The target was a C-CAP/cofactor C-like domain-containing protein from Cryptosporidium.

Target sequence: MPLGSISNLIKKNIELRSGELSNELKIENVHESTLKILSGVDKVEISDASSCTILVGPVTTSIFINKCKNCIICVTCRQIRLHNSEGVQVWLSCCTPPLMENCKHITFDLREKTNSNYYREYESHLKKKNVDNCEFLSLERFTVSDFSWLRLQSSPNWSLGKIELSTIL

Starting minibinder sequence: NEEEEDERLLILIRLAMAYYLREHTGEDGDRAADVWLEYKDKGALEFGEAMIEFFRENASEDASEEFLNALEELEEFVRRMR

This is the structural model for those sequences.
């Protein structure tokens, strides 16, 4: 049976590869851990994670991040939503503007293409799934919808930044 | 005035959406986000009507009182603007 969830981890380093994962993956209740998910999945939910670094292979539909604190999350996806999270840094390629609700201190760093074998395999996986045709948002067009910010001015709960990823990639 | 009404409508849409997304973490939430992104740059009335239609067709049978109240307020406001 393919693995559909990863849960209840403390101070672990986990690496998972293709053939071990279901189409939908739930990562929940993980702390002080590093997770490398080295295959494509259709949908990912990450909930109740703290002080984690989570690298996810290409997500063909959406990633949902809930109740996460002080995490670094690396993902390529179509859609990303964050709820009830604080201090999350996302190294991100996405096709639509992120959506947030009840979040603070969220940092987005837009991925640039790289020559690493990991990212070439990543793009190859997207093509094999016939996941075509969203253009990833460029820096100039990047915006975020913050549903806890009930004013029309820009939300203070997110920012663009640079995330140091040299040891992970 | 018209600008003030549009701003209030946009706030009501955001509030209803916040409660909906809080309660729908799966595909229904993904679809709500897609409708939001398709309509958010259209006129406020058209945007509100699209979101109300989506919410009416896709609210869970055990939707929270908070969501239902937000949706009802949004519906009333849109009705008054017509």
């Amino acid at each position: 049976m393919p693995l559909g969830s990863i849960s209840n981890l403390i101070k672990k380093n986990i690496e998972l590869r293709s053939g071990e994962l279901s189409n939908e993956l739930k990562i929940e209740n993980v702390h002080e851990s590093t997770l490398k998910i080295l295959s494509g999945v259709d949908k990912v939910e990450i909930s109740d994670a703290s002080s984690c670094t989570i690298l996810v292979g290409p997500v063909t539909t959406s990633i949902f991040i809930n109740k996460c604190k002080n995490c670094i999350i690396c993902v390529t996806c179509r859609q990303i939503r964050l709820h009830n999270s604080e201090g999350v840094q996302v190294w991100l390629s996405c096709c639509t503007p992120p959506l947030m609700e009840n979040c603070k201190h969220i940092t987005f760093d837009l991925r640039e293409k790289t020559n690493s074998n990991y990212y070439r395999e990543y793009e190859s996986h997207l093509k094999k799934k016939n996941v075509d045709n969203c253009e990833f948002l460029s820096l100039e067009r990047f915006t975020v919808s913050d549903f806890s910010w009930l004013r029309l001015q820009s939300s203070p709960n997110w920012s663009l930044g640079k995330i140091e990823l040299s040891t992970i990639l | 005035n018209e600008e003030e009404e549009d701003e209030r409508l946009l706030i009501l849409i955001r509030l209803a959406m916040a409660y909906y997304l809080r309660e729908h973490t799966g595909e229904d939430g993904d679809r709500a986000a897609d409708v939001w992104l398709e309509y958010k740059d259209k006129g406020a009335l058209e945007f509100g009507e699209a979101m109300i239609e989506f919410f009416r067709e896709n609210a869970s049978e055990d939707a929270s009182e908070e969501f239902l109240n937000a949706l009802e307020e949004l519906e009333e406001f849109v009705r008054r603007m017509r």

All structures and effects on binding described here are computed predictions, presumably reasonable but never measured.

## Candidate 1: Y19A

Y19A, in helix 1 of the binder, was predicted to favor binding. Neither tyrosine nor alanine made steady contact with the target, so the contacts did not explain the gain, although alanine's strong preference for helices may have contributed. This candidate became the baseline, the best design so far and the reference for the next substitution.

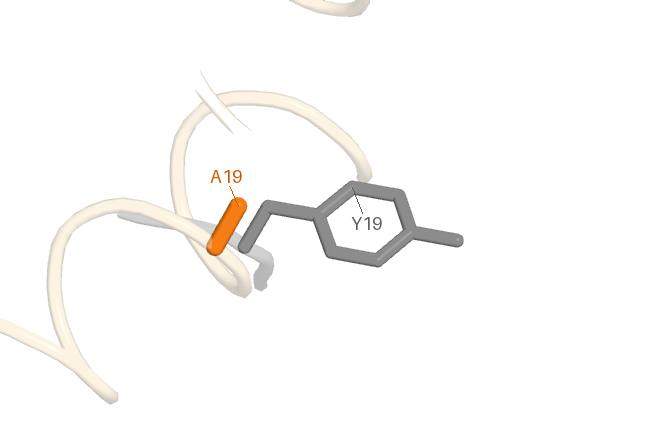
Y19A, with the old side chain gray and the new one orange; target residues, blue in close-ups, are too distant to appear here. These views use one predicted model apiece and draw its polar contacts as dashes; the text counts only contacts that most of the models share.

## Candidate 2: A18G

The predicted effect of A18G, judged against the baseline, was neutral. Alanine and glycine at this helix 1 position both only grazed target E101 and F147, suggesting that the methyl group added little to the interface. The baseline kept A18.

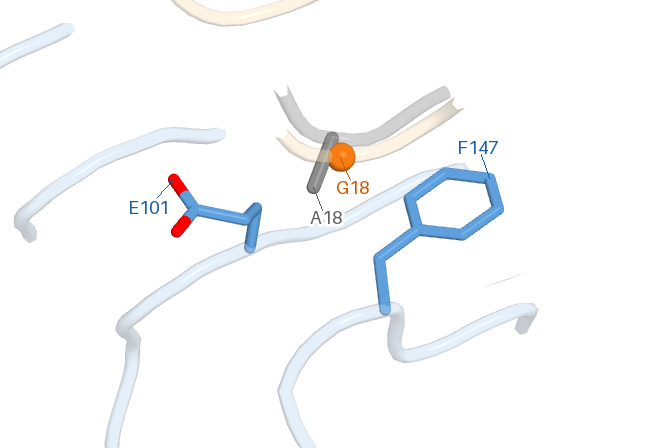
A18G beside target E101 and F147.

## Candidate 3: T25V and G29Q

Together, T25V and G29Q hurt predicted binding severely. Binder T25, in the loop after helix 1, had rested on target F64 and made a backbone hydrogen bond to R81. Binder G29, in helix 2, had lightly touched target Q79 and R81. The candidate could not be placed reliably on the target and was discarded. Glutamine may have crowded a space suited to glycine, but the two effects could not be separated.

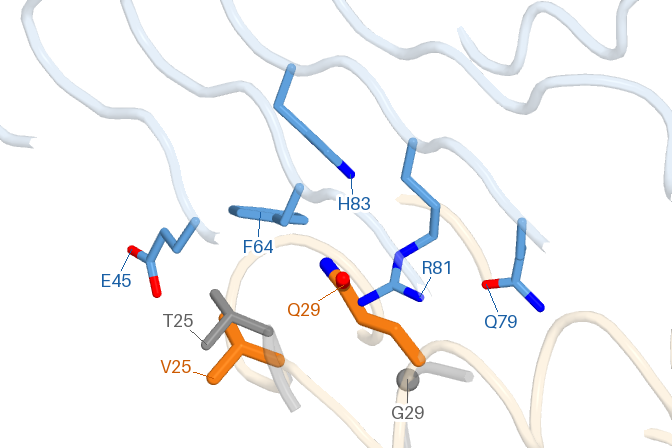
T25V and G29Q superimposed on the baseline pose, with target E45, F64, Q79, R81 and H83.

## Candidate 4: R22Y and G29S

The computed outcome of R22Y with G29S was a large loss of target engagement. Binder R22, in helix 1, had formed a salt bridge with target E101, which uncharged tyrosine could not reproduce. Serine also added a side chain at position 29, near target Q79 and R81. Either might explain why no convincing complex emerged, and neither was kept.

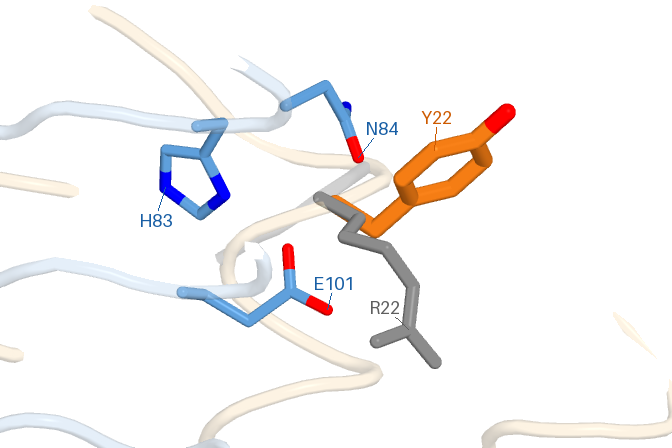
R22Y superimposed on the baseline pose, with target H83, N84 and E101.

## Candidate 5: L15K

After L15K, the binder was expected to bind much as before. Leucine in helix 1 had only brushed target L150, whereas lysine packed against it, presumably through its hydrocarbon stem. Binder R14 also gained a hydrogen bond to the backbone of target W149. These additions brought no clear advantage, and L15 stayed.

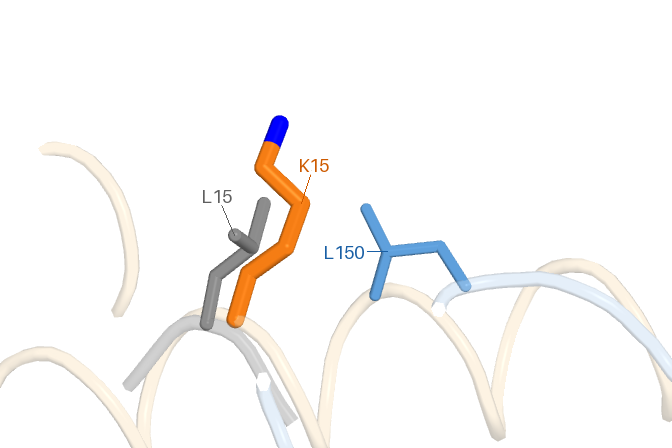
L15K beside target L150.

## Candidate 6: L37N

L37N, in helix 2 of the binder, strongly favored predicted binding. Leucine had lain against target T96, P97 and L99. Asparagine still packed against P97 and added a hydrogen bond to its backbone. A proline within a chain offers a carbonyl acceptor but no NH donor, so asparagine's amide probably suited the site by donating a bond that leucine could not.

Elsewhere, binder R14 and K40 gained packing against target F147 and P97, respectively, and binder G26 made a backbone hydrogen bond to target R81. The design carrying Y19A and L37N became the baseline.

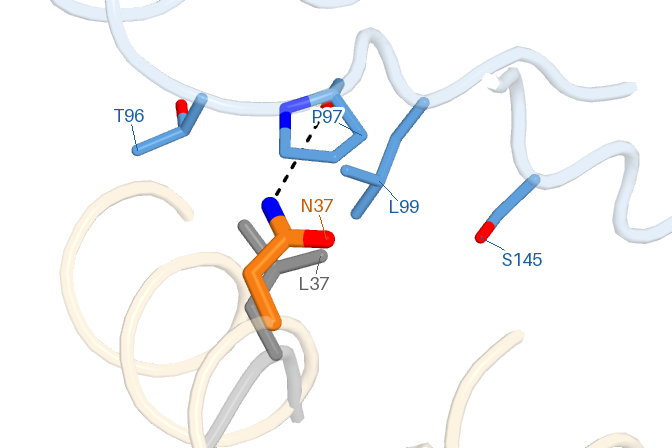
L37N among target T96, P97, L99 and S145.

## Candidate 7: A33S

The effect of A33S on modelled binding was a large reduction. Alanine in helix 2 had sat against target L99, while serine only skimmed Q79, R81 and L99. A hydroxyl is costly to bury without a partner, which may explain the preference for alanine. Helix 1 contacts also shifted, with binder I11 gaining target L150 but binder R14 losing target D146 and F147. A33 was retained.

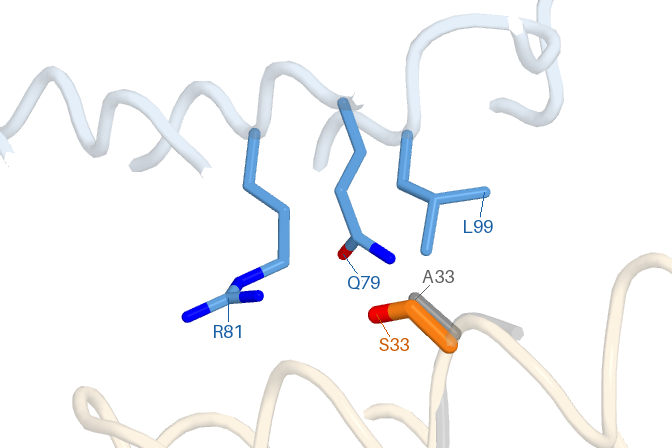
A33S near target Q79, R81 and L99.

## Candidate 8: G29L and N37R

The combination of G29L and N37R was predicted to hurt binding greatly, and it gave no dependable binding pose. In helix 2, G29 had approached target R81, and N37 had hydrogen-bonded to the backbone of target P97. Leucine may have been too bulky for the first site, or arginine too long for the second. Both were dropped.

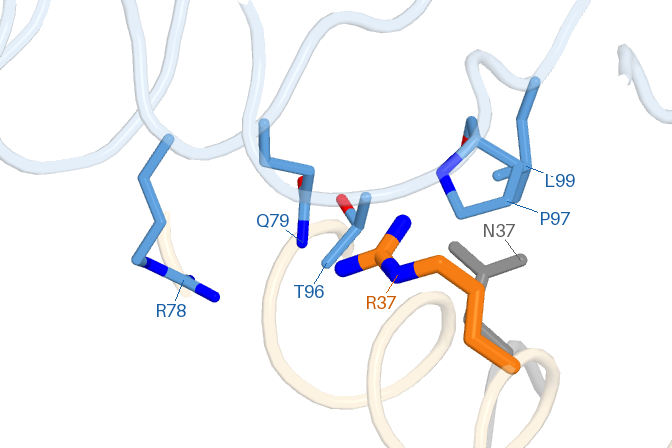
N37R superimposed on the baseline pose, with target R78, Q79, T96, P97 and L99.

## Candidate 9: R14Y and N37M

For R14Y with N37M, the predicted outcome was a large loss of binding. Binder R14, in helix 1, had hydrogen-bonded to the backbone of target D146 and leaned on F147 and L150. Tyrosine replaced its flexible chain with a rigid ring, while methionine removed the amide that had bonded to target P97. The candidate's placement was too uncertain to show which mattered more, and the baseline stood.

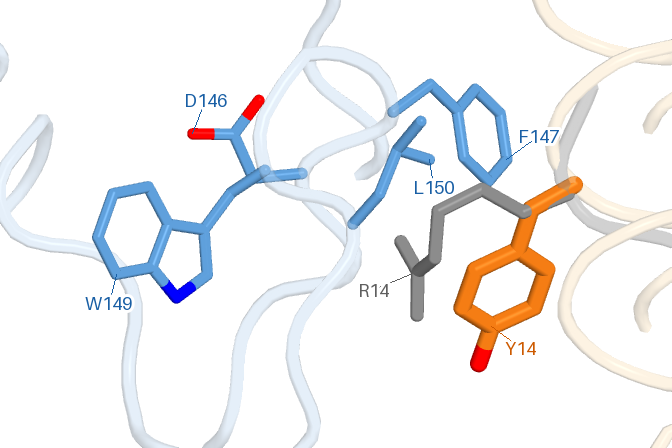
R14Y with target D146, F147, W149 and L150.

## Candidate 10: T25E

After T25E, predicted binding was about the same. Glutamate preserved the loop's packing against target F64 and its backbone hydrogen bond to R81, and added a hydrogen bond to target N66. The new bond may merely have repaid the cost of taking water away from a carboxylate. The baseline kept T25.

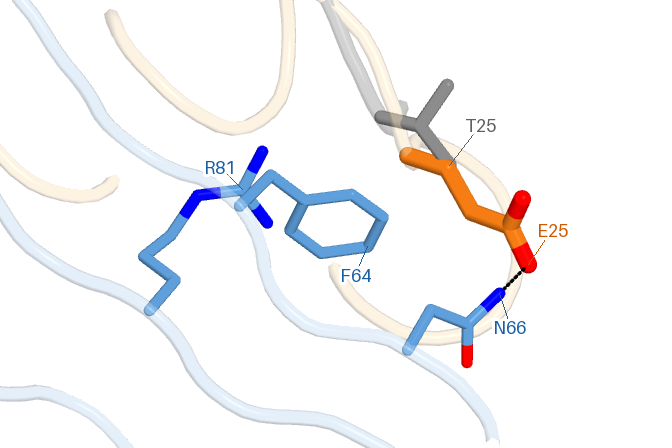
T25E with target F64, N66 and R81.

## Candidate 11: R22M

R22M, in helix 1 of the binder, disfavored binding in the prediction. Methionine still lay against target E101 but could not form the salt bridge, and binder R14 lost its packing against target F147. Arginine therefore seemed to contribute through its charge as well as its length, and it was retained.

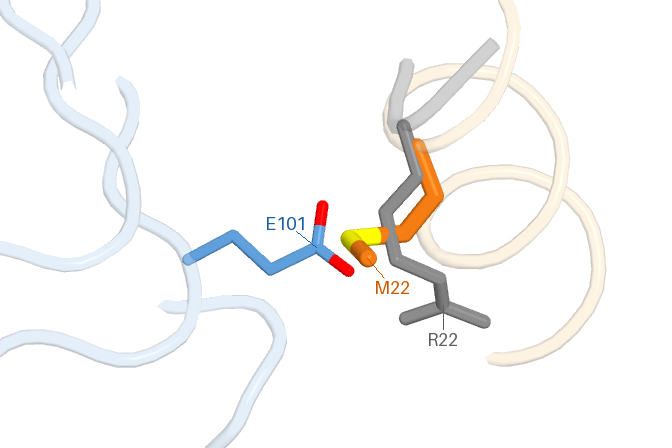
R22M beside target E101.

## Candidate 12: D30W

Judged against the baseline, D30W greatly reduced predicted binding. Aspartate in helix 2 had formed salt bridges with target K43 and R81, a hydrogen bond to S62 and a backbone hydrogen bond to Q79. Tryptophan instead spread across target S62, I63, F64, Q79, I80 and R81.

Binder E27 picked up a salt bridge to target K43, but binder G26 and R14 lost contacts. Broad packing was apparently a poor substitute for a compact negative charge between basic residues, and D30 stayed.

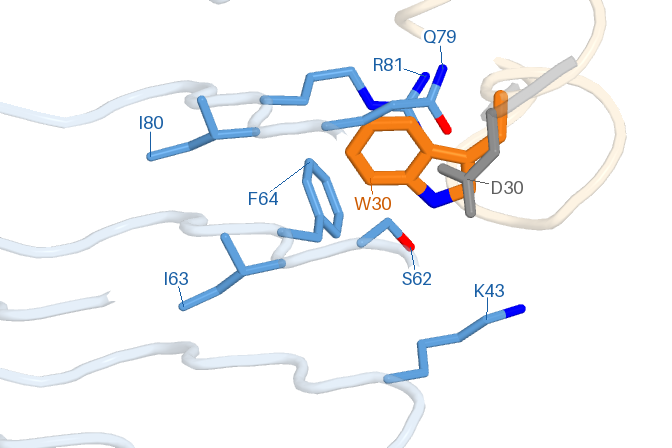
D30W against target K43, S62, I63, F64, Q79, I80 and R81.

## Candidate 13: L21H and R22Y

The paired substitutions L21H and R22Y hurt modelled binding. In helix 1, histidine kept leucine's contact with target F147 and added hydrogen bonds to R81 and E101. Tyrosine settled against target H83, giving up arginine's salt bridge to E101. That loss was a plausible cause, given R22M, although histidine's own effect remained unknown. Neither was carried forward.

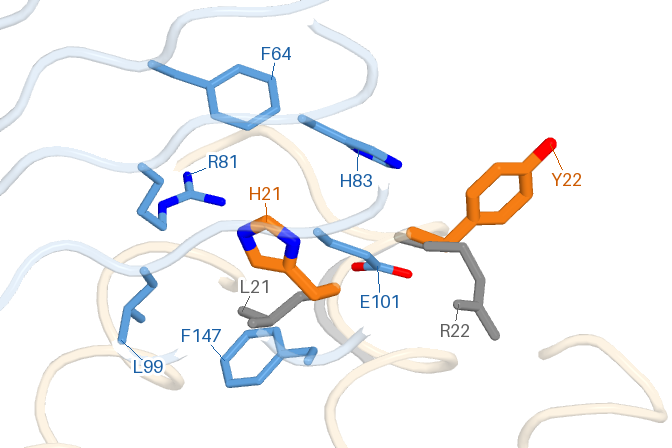
L21H and R22Y with target F64, R81, H83, L99, E101 and F147.

## Candidate 14: L15Y and M17F

The expected outcome of L15Y with M17F was a large loss of binding. Both helix 1 positions kept their partners, target L150 for residue 15 and target F147 for residue 17, and phenylalanine also reached target L99. However, binder R14 stopped packing against target F147 and L150, while gaining a hydrogen bond to the W149 backbone. One or both rings may have disturbed the fit of the helix. The pair was set aside.

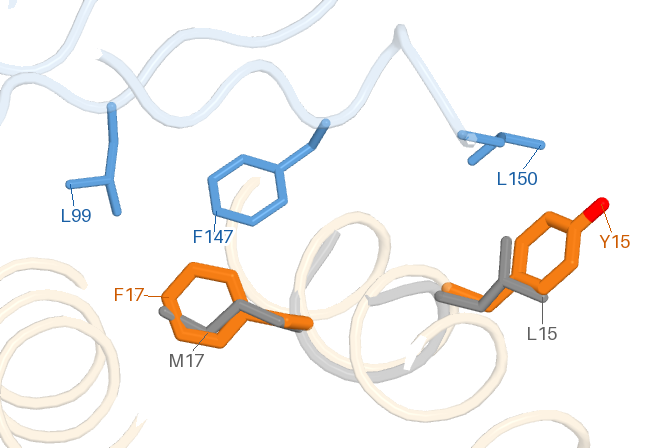
M17F and L15Y with target L99, F147 and L150.

## Candidate 15: L15Y

With L15Y alone, the binder was predicted to bind about as before. Tyrosine touched target L150 more lightly than leucine had, while binder L10 gained contact with target L152. This tolerance pointed to M17F, alone or through the pairing, as the source of the preceding loss. The baseline was unchanged.

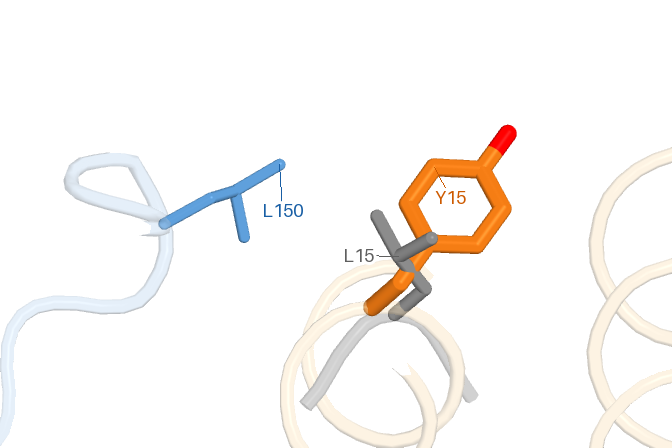
L15Y beside target L150.

## Candidate 16: R14M and A18G

R14M and A18G, both in helix 1 of the binder, together favored predicted binding. Methionine kept arginine's packing against target L150 but gave up F147 and the hydrogen bond to the D146 backbone. Glycine, like alanine, only grazed target F147. Meanwhile, binder L10 and I11 gained packing against target L152 and L150, respectively.

A flexible, nonpolar residue may have helped the helix settle against these leucines. A18G had been neutral on an earlier baseline, which suggested a role for R14M, but that substitution was never tested alone. Both entered the new baseline.

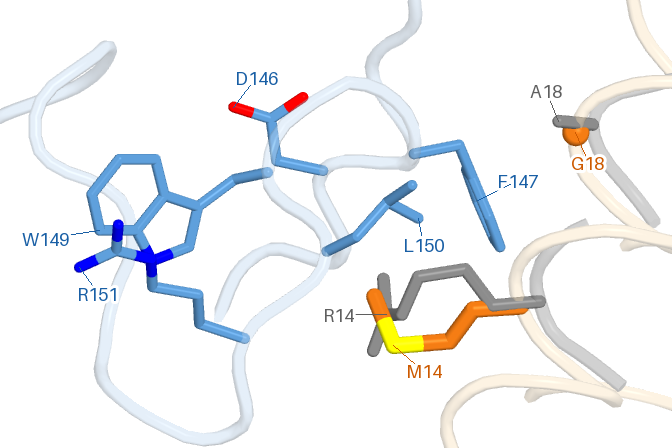
R14M and A18G with target D146, F147, W149, L150 and R151.

## Candidate 17: F47L

The computed effect of F47L on binding was neutral. Neither side chain at this helix 3 position made lasting contact with the target. Indirect changes may have balanced out: binder M14 gained target F147 and binder L21 and H24 gained target R81, while binder L10 and I11 lost their packing. F47 was kept.

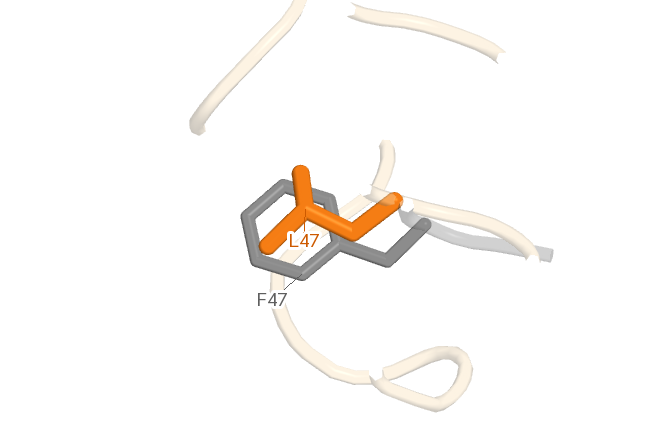
F47L, with no target residue close enough to be drawn.

## The final design

The best design was candidate 16, carrying R14M, A18G, Y19A and L37N. It was predicted to bind far better than the starting design, and its interface was modelled with confidence.

Final sequence: NEEEEDERLLILIMLAMGAYLREHTGEDGDRAADVWNEYKDKGALEFGEAMIEFFRENASEDASEEFLNALEELEEFVRRMR

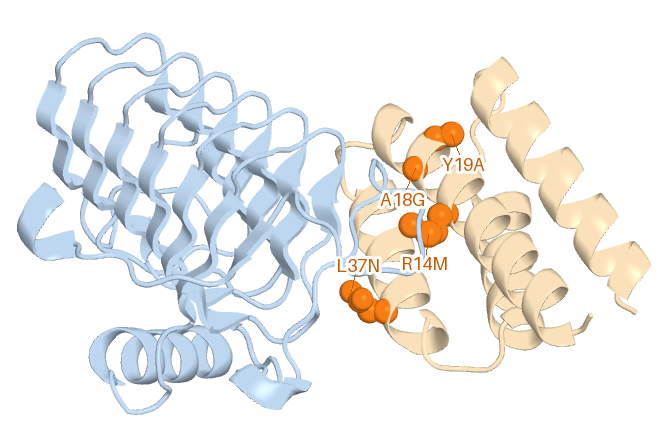
The final complex, with the target pale blue, the binder pale orange and side chains that differ from the start as orange spheres.

## What the predictions favored

On binder helix 2, the predictions favored compact side chains matched to their surroundings: a negative D30 between target K43 and R81, a small nonpolar A33 against target L99, and an amide at N37 that could hydrogen-bond to the backbone of target P97. Binder D34 also paired with target R78, and binder W36 met target S145 and F147, although neither was varied.

On helix 1, they favored a positive R22 opposite target E101 and a largely aliphatic face against the target loop bearing F147, L150 and L152. Binder L10, I11, M14, L15, M17 and L21 formed that face, with position 15 also accepting lysine or tyrosine. In the binder's loop, threonine or glutamate at position 25 could cover target F64 while the backbone bonded to target R81.

The substitutions to avoid were those that removed the charge at binder position 22 or 30, made position 33 polar or, probably, put a ring at position 17. Every candidate that replaced G29 or lengthened N37 also fared far worse in the predictions, although each carried a second substitution, so the case for avoiding those changes was less certain.